The starting design was a 68-residue minibinder that lay along an exposed strand and a neighbouring helix of its target, AGAP000997-PA from Pyretophorus. All structures and binding effects here were inferred by computation, and none was observed in an experiment.

Target sequence: MTDDVKRFFHNIRKRVAGLNCIIITDRDGVPLMKVGDDKSLGMIMKPSFHTTFTMATEQSNKLGLGRNRNIISVYTGYQVVQMNKLPLLVTFIGTESCNIGHILALDQQIELVLDEVKVAVTET

Starting binder: GVEEIKIRKDDEENPVILDLKLNEGFRFIPIFDSDLSDEEDKQVLKEEDPEDLKKLEKLAFKVYEFLS

In silico complex, binder last:
Amino acid sequence: MTDDVKRFFHNIRKRVAGLNCIIITDRDGVPLMKVGDDKSLGMIMKPSFHTTFTMATEQSNKLGLGRNRNIISVYTGYQVVQMNKLPLLVTFIGTESCNIGHILALDQQIELVLDEVKVAVTET
Amino acid sequence: GVEEIKIRKDDEENPVILDLKLNEGFRFIPIFDSDLSDEEDKQVLKEEDPEDLKKLEKLAFKVYEFLS
């Protein structure tokens, strides 16, 4: 993960209201980068948390509704957005008041930034 | 389990939204890139295996368990 990519996500975390943490993993849930704090959700570093979302994306693709773009999970005290940028997953963790719409509007910018990382991940 | 299932289409962005409302106010909301018309969406859903939706519901409950 280059310093430019980490700076990009660091700036997103600061700009988006209510956003606490951004985690990038591969499809197996292996952490590649983290910015911010994850003090309320210790399980987000566990590969099984992230692979559950990989399986959910694959299962949702079978419903005939099109290709899954992302999954939003909303619960008391926090919101989690998982963007499908396979072979990468980007997870955003924020408060109840987190501006999810701002996160979703960044989809294409995030895609472009991650294109170079995707090449590095697929190259051994 | 699942208390409510809604499917929505945002005309401005043309995404399809599946809104699964589960226990205790937990919501699991996959969003899709879909080029299907409303008529095609209804036909596809009628032809889908109910087991595929139930498998997704089980995965949503696993996420709920991580977060609760």
């Amino acid at each position: 993960m280059t310093d430019d990519v980490k700076r990009f996500f660091h700036n997103i975390r600061k700009r988006v209201a209510g956003l606490n943490c951004i985690i990038i993993t591969d499809r197996d849930g292996v952490p590649l980068m983290k910015v911010g704090d994850d003090k309320s959700l210790g399980m987000i570093m566990k590969p099984s948390f992230h692979t559950t979302f990989t399986m959910a994306t694959e299962q949702s693709n079978k419903l005939g509704l099109g290709r899954n773009r992302n999954i939003i999970s909303v619960y008391t005290g926090y919101q989690v957005v998982q963007m499908n940028k396979l072979p990468l997953l980007v997870t955003f963790i924020g408060t109840e008041s987190c501006n999810i719409g701002h996160i979703l509007a960044l989809d294409q910018q995030i895609e472009l930034v991650l294109d170079e990382v995707k090449v590095a991940v697929t190259e051994t | 389990g699942v208390e409510e299932i809604k499917i929505r289409k945002d005309d401005e962005e043309n995404p399809v939204i599946l809104d699964l409302k589960l226990n205790e106010g937990f919501r699991f909301i996959p969003i899709f890139d879909s080029d299907l018309s409303d008529e095609e969406d209804k036909q596809v859903l009628k032809e889908e295996d109910p087991e595929d939706l139930k498998k997704l519901e089980k995965l949503a409950f696993k996420v709920y368990e991580f977060l609760s």

The binder's third strand made backbone hydrogen bonds along target R69 to V74, with binder F32 set against the target's L65 to N68 loop. Its second helix laid L56, L59, V63, F66 and L67 across a largely nonpolar surface including target F49, F53 and A56. Below, residues belong to the binder unless labelled as the target's.

## Variant 1: I29V

I29V left predicted binding essentially unchanged from the start. Valine, also a branched residue suited to strands, kept both the backbone pairing and the side-chain contact with target I72. The starting design was retained.

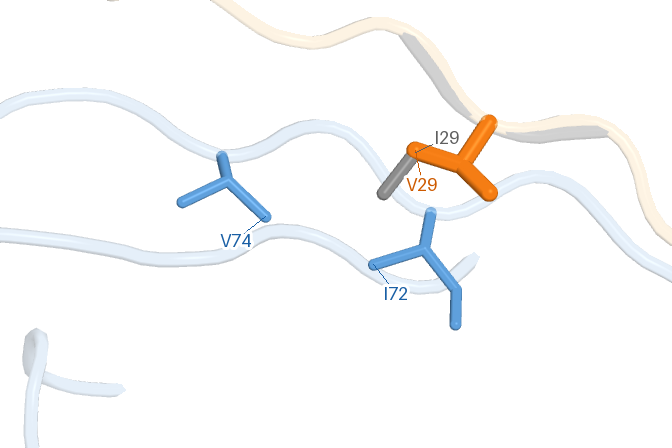
I29V beside target I72 and V74, with the old side chain gray, the new one orange and target residues blue. Each close-up shows one of several predicted models, with close polar atoms joined by dashes; only those that persist from model to model count as bonds in the text.

## Variant 2: G25E+S34R

G25E+S34R improved predicted binding and became the best design so far. Loop residue G25 had only grazed the target, whereas E25 rested on target Y75 and made a backbone hydrogen bond with target T76, plausibly extending the strand pairing. R34 lost the serine's hydrogen bond to the target L65 backbone.

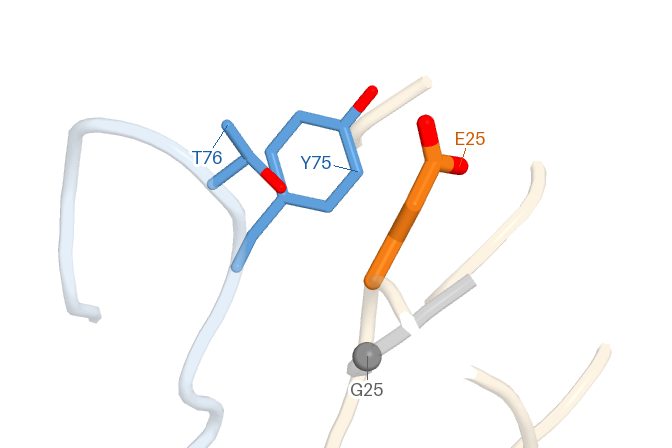
G25E with target Y75 and T76.

## Variant 3: E25D+R27M

With E25D+R27M, predicted binding stayed about level, and neither was kept. D25 preserved the glutamate's contacts and added a hydrogen bond to target T76. Position 27 still paired with target V74 through its backbone, which may explain why the side chain mattered little.

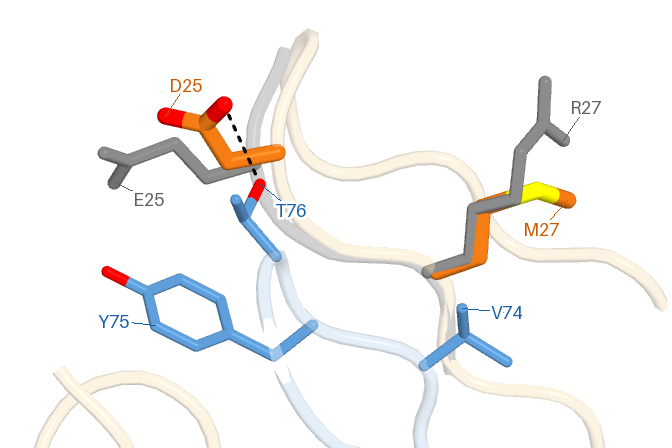
E25D+R27M with target V74, Y75 and T76.

## Variant 4: F32L+K55N

F32L+K55N made no real difference to predicted binding and was set aside. Leucine reached the same target residues as phenylalanine, S60 and L65 to N68, suggesting that an aromatic ring was optional here. In the second helix, N55 stayed against target Q59.

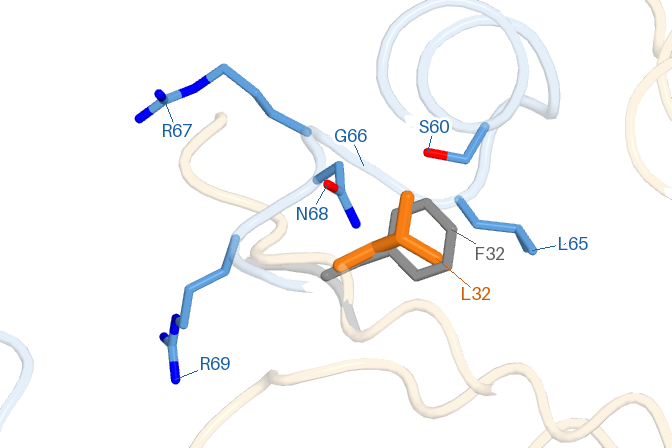
F32L with target S60 and L65 through R69.

## Variant 5: R34S

Predicted binding was about the same after R34S, so R34 stayed. The arginine had no lasting target contact, and serine only brushed target L65. Since this reversal left G25E as the sole substitution, it points to G25E as the source of the earlier gain.

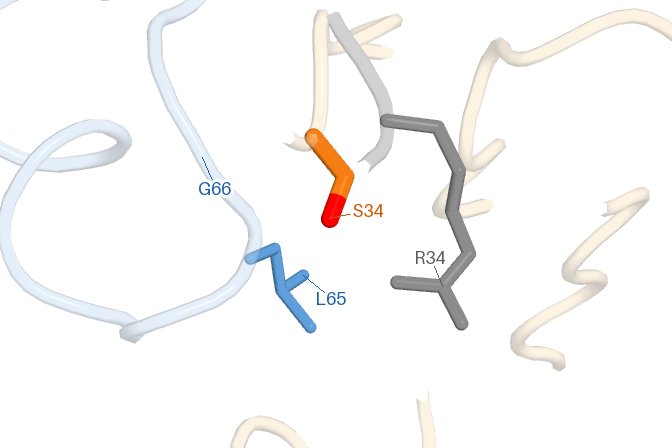
R34S near target L65 and G66.

## Variant 6: I31M+L36E

I31M+L36E did not appreciably move predicted binding and was dropped. M31 held the strand's hydrogen bonds and its contact with target I72 while also reaching target N70 and L104. Loop position 36 made no consistent contact as either residue.

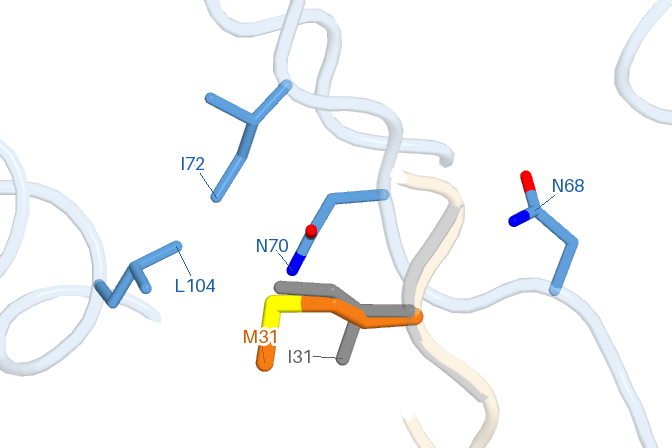
I31M with target N68, N70, I72 and L104.

## Variant 7: P15T+E48V

Predicted binding improved with P15T+E48V, and both were carried forward. Position 15 skimmed target R69 before and after, while loop position 48 moved from target L63 to L65. Valine may suit these leucines better than a charged glutamate, and replacing proline may have favoured the binder's second strand, but the effects were not separated.

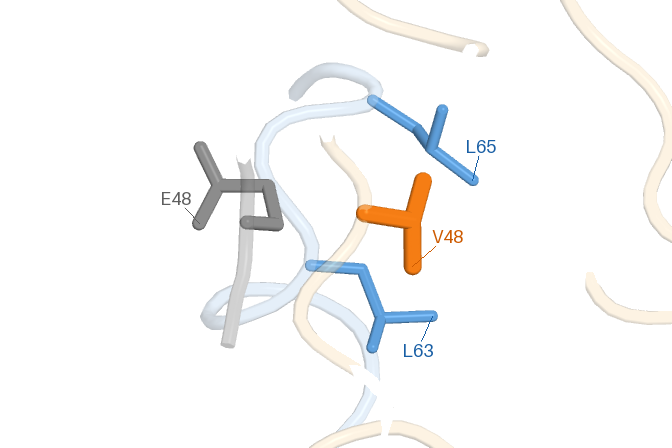
E48V with target L63 and L65, the old binder overlaid on the new pose.

## Variant 8: D41A

D41A improved predicted binding and joined the best design so far. This first-helix position went from no sustained contact to a glancing one with target L65. Elsewhere, I7 met target L65, R34 met target G66, and E13 formed a salt bridge with target R69. The benefit was probably indirect: removing a charge near a nonpolar patch may have let the surrounding binder settle.

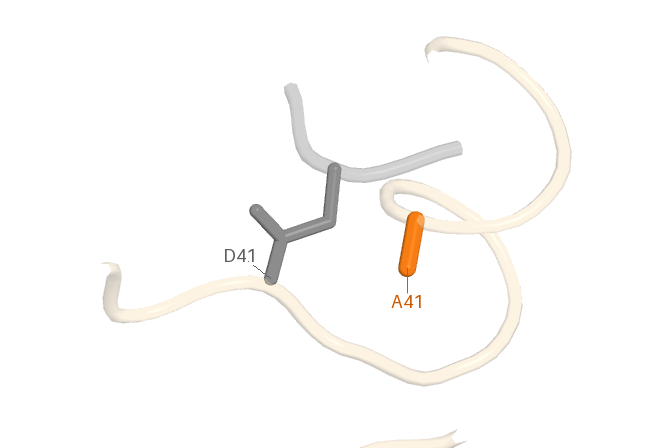
D41A, with the old binder overlaid on the new pose and no target residue near enough to draw.

## Variant 9: V44E+Y64L

V44E+Y64L gave much the same predicted binding and was not adopted. E44 largely withdrew from target G64 and L65, where valine had rested, while L64 kept the tyrosine's contact with target Y75. Close packing at position 44 thus seemed dispensable in this pairing.

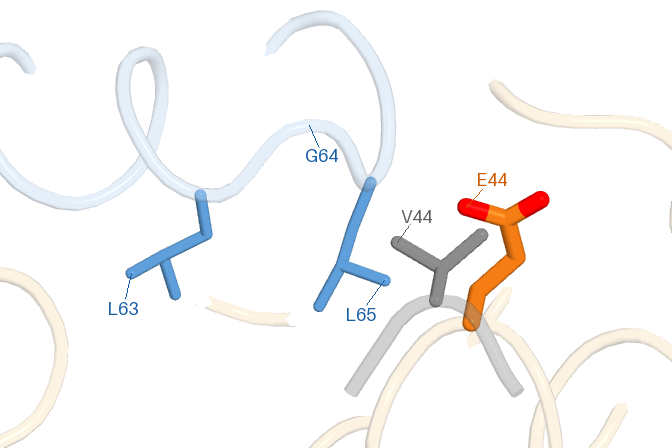
V44E with target L63, G64 and L65.

## Variant 10: R34S+D52F

For R34S+D52F, predicted binding was effectively unchanged, and neither carried over. R34 by now lay along target G64 to G66, and serine replaced those contacts with a hydrogen bond to the target L65 backbone. F52 traded a side-chain hydrogen bond to target Q59 for contact with target K62, so gains and losses may have balanced.

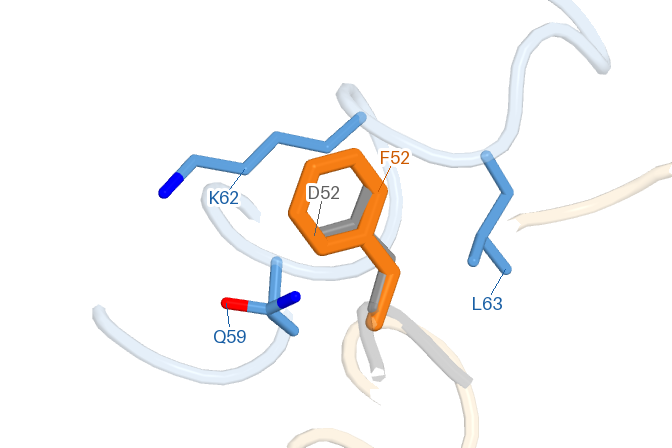
D52F with target Q59, K62 and L63.

## Variant 11: L18F+F32V

L18F+F32V reduced predicted binding and was discarded. F18 pressed on target L63 and L65, which leucine had scarcely reached, but V32 lost target G66, and R34 lost its hold on target G64 and L65. Valine may be too short for a site that accepted leucine, or the bulkier F18 may have disturbed the fit.

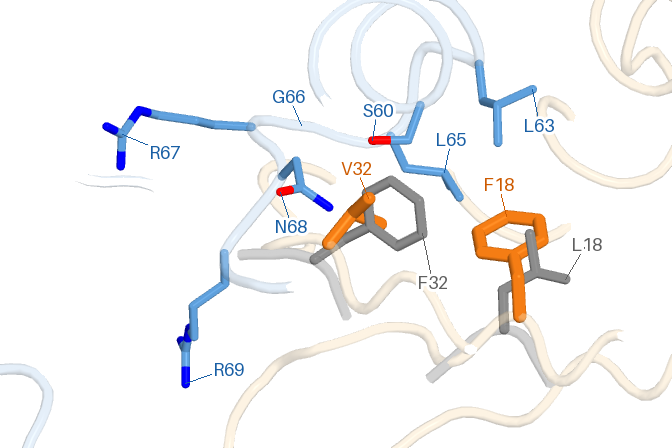
L18F+F32V with target S60, L63 and L65 through R69.

## Variant 12: K55G+L67R

Predicted binding held roughly steady with K55G+L67R, which was not kept. G55 almost let go of target Q59. R67 stayed on target Y75 but gave up target F49, Y78 and V80. The contacts do not explain why these losses cost so little.

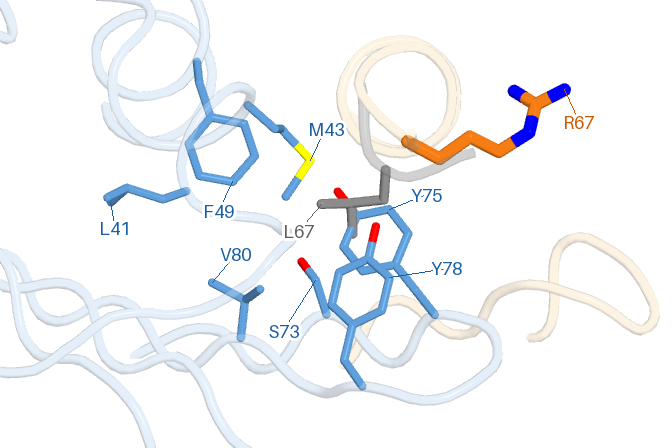
L67R with target residues including F49, Y75, Y78 and V80.

## Variant 13: V48A+F66M

V48A+F66M was about neutral for predicted binding and was left behind. Alanine still touched target L63, where V48 now sat. M66 left target M43 and S48 but kept target F49 and added target T52, so a flexible nonpolar chain apparently could stand in for the ring.

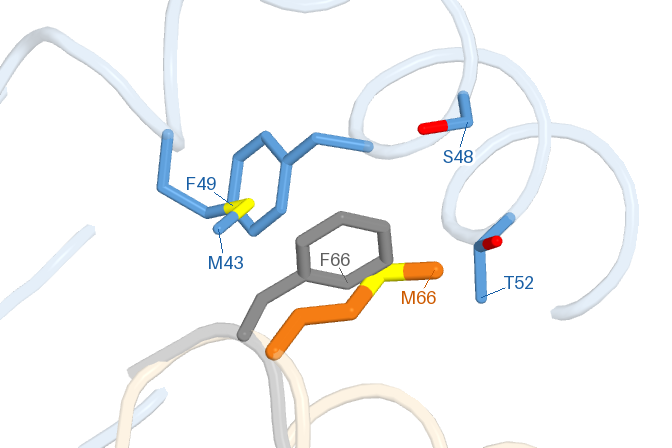
F66M with target M43, S48, F49 and T52.

## Variant 14: K55E+K62E

K55E+K62E left predicted binding much as it was, and both lysines stayed. E55 remained against target Q59, while E62 loosened the contact with target T52. Tolerance of both charge reversals suggests that this edge of the second helix did not depend on positive charge.

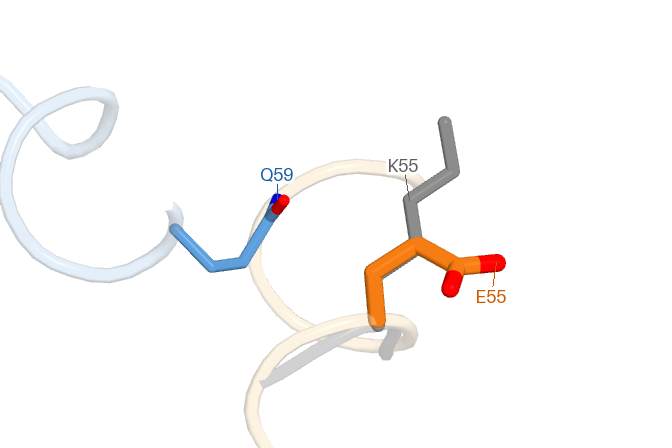
K55E beside target Q59.

## Variant 15: V44N+L67F

Predicted binding was reduced by V44N+L67F, so neither was retained. N44 exchanged packing against target G64 and L65 for a hydrogen bond to the target G64 backbone. F67 spread onto target S40, M43 and I44, losing target V80 and the backbone hydrogen bond to target Y78. Both positions had tolerated lost contacts before, so an awkward fit of the ring or the asparagine is a possible cause, though neither was isolated.

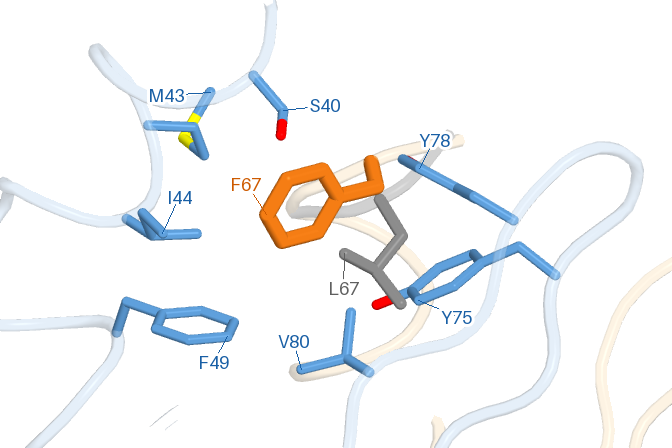
L67F with target S40, M43, I44, F49, Y75, Y78 and V80.

## Variant 16: E13D+F32L

E13D+F32L produced no clear change in predicted binding and was passed over. L32 again matched the phenylalanine's contacts. The shorter D13 lost the salt bridge to target R69, as did D33, suggesting that these charge pairs were not essential.

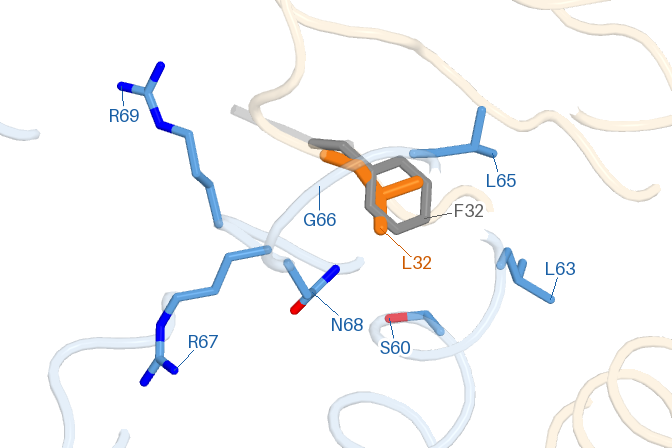
F32L with target S60, L63 and L65 through R69.

## Variant 17: I7V+R34S

After I7V+R34S, predicted binding was about unchanged, and the best design so far stood. V7 still reached target L65, and S34 swapped the arginine's loop contacts for a hydrogen bond to that residue's backbone. V16, L18 and L36 also closed in on target L65, which apparently could be covered in several ways.

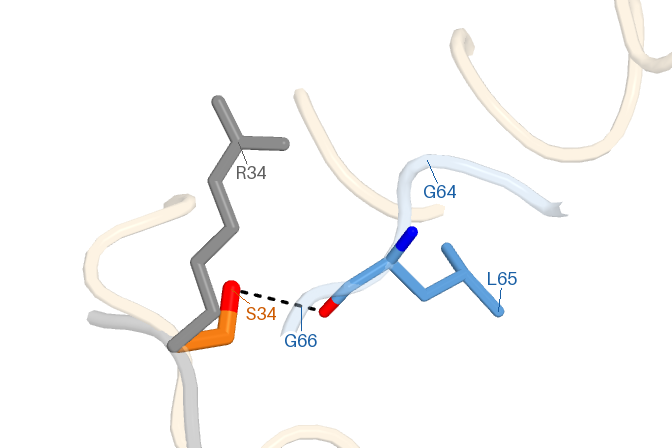
R34S with target G64, L65 and G66.

## Variant 18: F28L+F66S

With F28L+F66S, predicted binding was reduced, and both phenylalanines stayed. On the third strand, L28 kept target I71 but no longer reached target A56. Small, polar S66 made only faint contact where the ring had covered target M43, S48 and F49. Lost nonpolar packing is a likely cause, though each substitution's share is unknown.

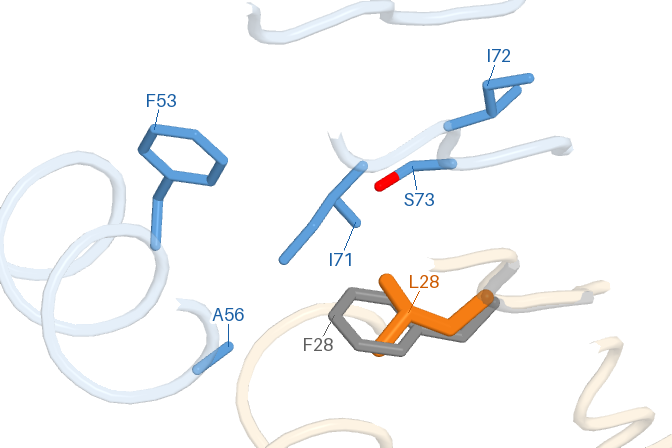
F28L with target F53, A56, I71, I72 and S73.

## Variant 19: L56A+L67P

L56A+L67P sharply reduced predicted binding and was not carried forward. Alanine lost the leucine's contacts with target A56, Q59 and S60, and proline lost those with target F49, Y75, Y78 and V80. Since arginine had been tolerated at 67, the missing L56 side chain or proline's distortion of the helix end may have mattered most, but they were not tested apart.

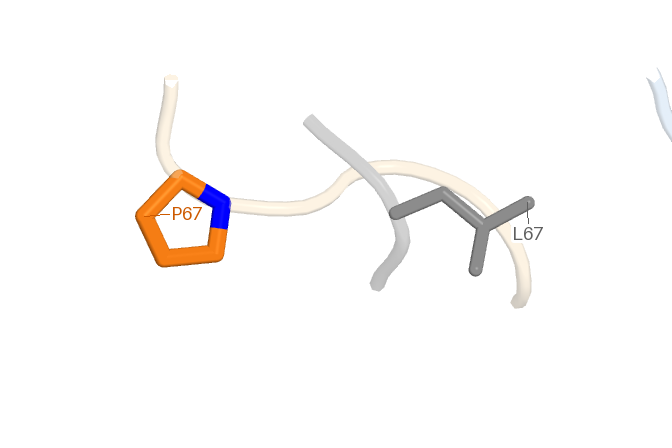
L67P, with the old binder overlaid on the new pose and no target residue near enough to draw.

## The resulting design and what the target favours

The best design overall was variant 8, carrying P15T+G25E+S34R+D41A+E48V. Its predicted binding was greatly improved over the start, and its interface was modelled with confidence.

Final binder: GVEEIKIRKDDEENTVILDLKLNEEFRFIPIFDRDLSDEEAKQVLKEVDPEDLKKLEKLAFKVYEFLS

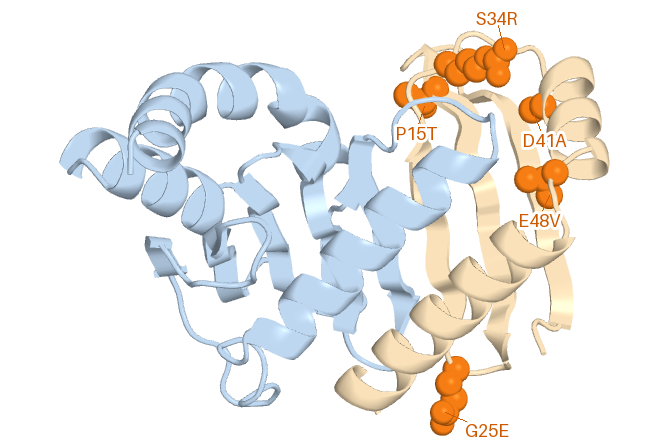
The whole final complex, with the target pale blue, the binder pale orange and side chains that differ from the start as orange spheres.

The predictions favour a binder whose residues 25 to 33 pair by backbone with target R67 to T76, with glutamate or aspartate at 25 in place of glycine. Along that strand, they support phenylalanine at 28 and phenylalanine or leucine at 32. Near target L63 and L65, they prefer alanine to aspartate at 41 and appear to favour a small nonpolar residue at 48. On the second helix, they support keeping L56, L59 and V63, with phenylalanine or methionine at 66. Positions 27, 34, 55 and 62 were permissive.

The combinations to avoid, by these predictions, are L18F+F32V, V44N+L67F, F28L+F66S and above all L56A+L67P. Each shrank or made polar a nonpolar interface side chain, and added bulk elsewhere did not make up for it.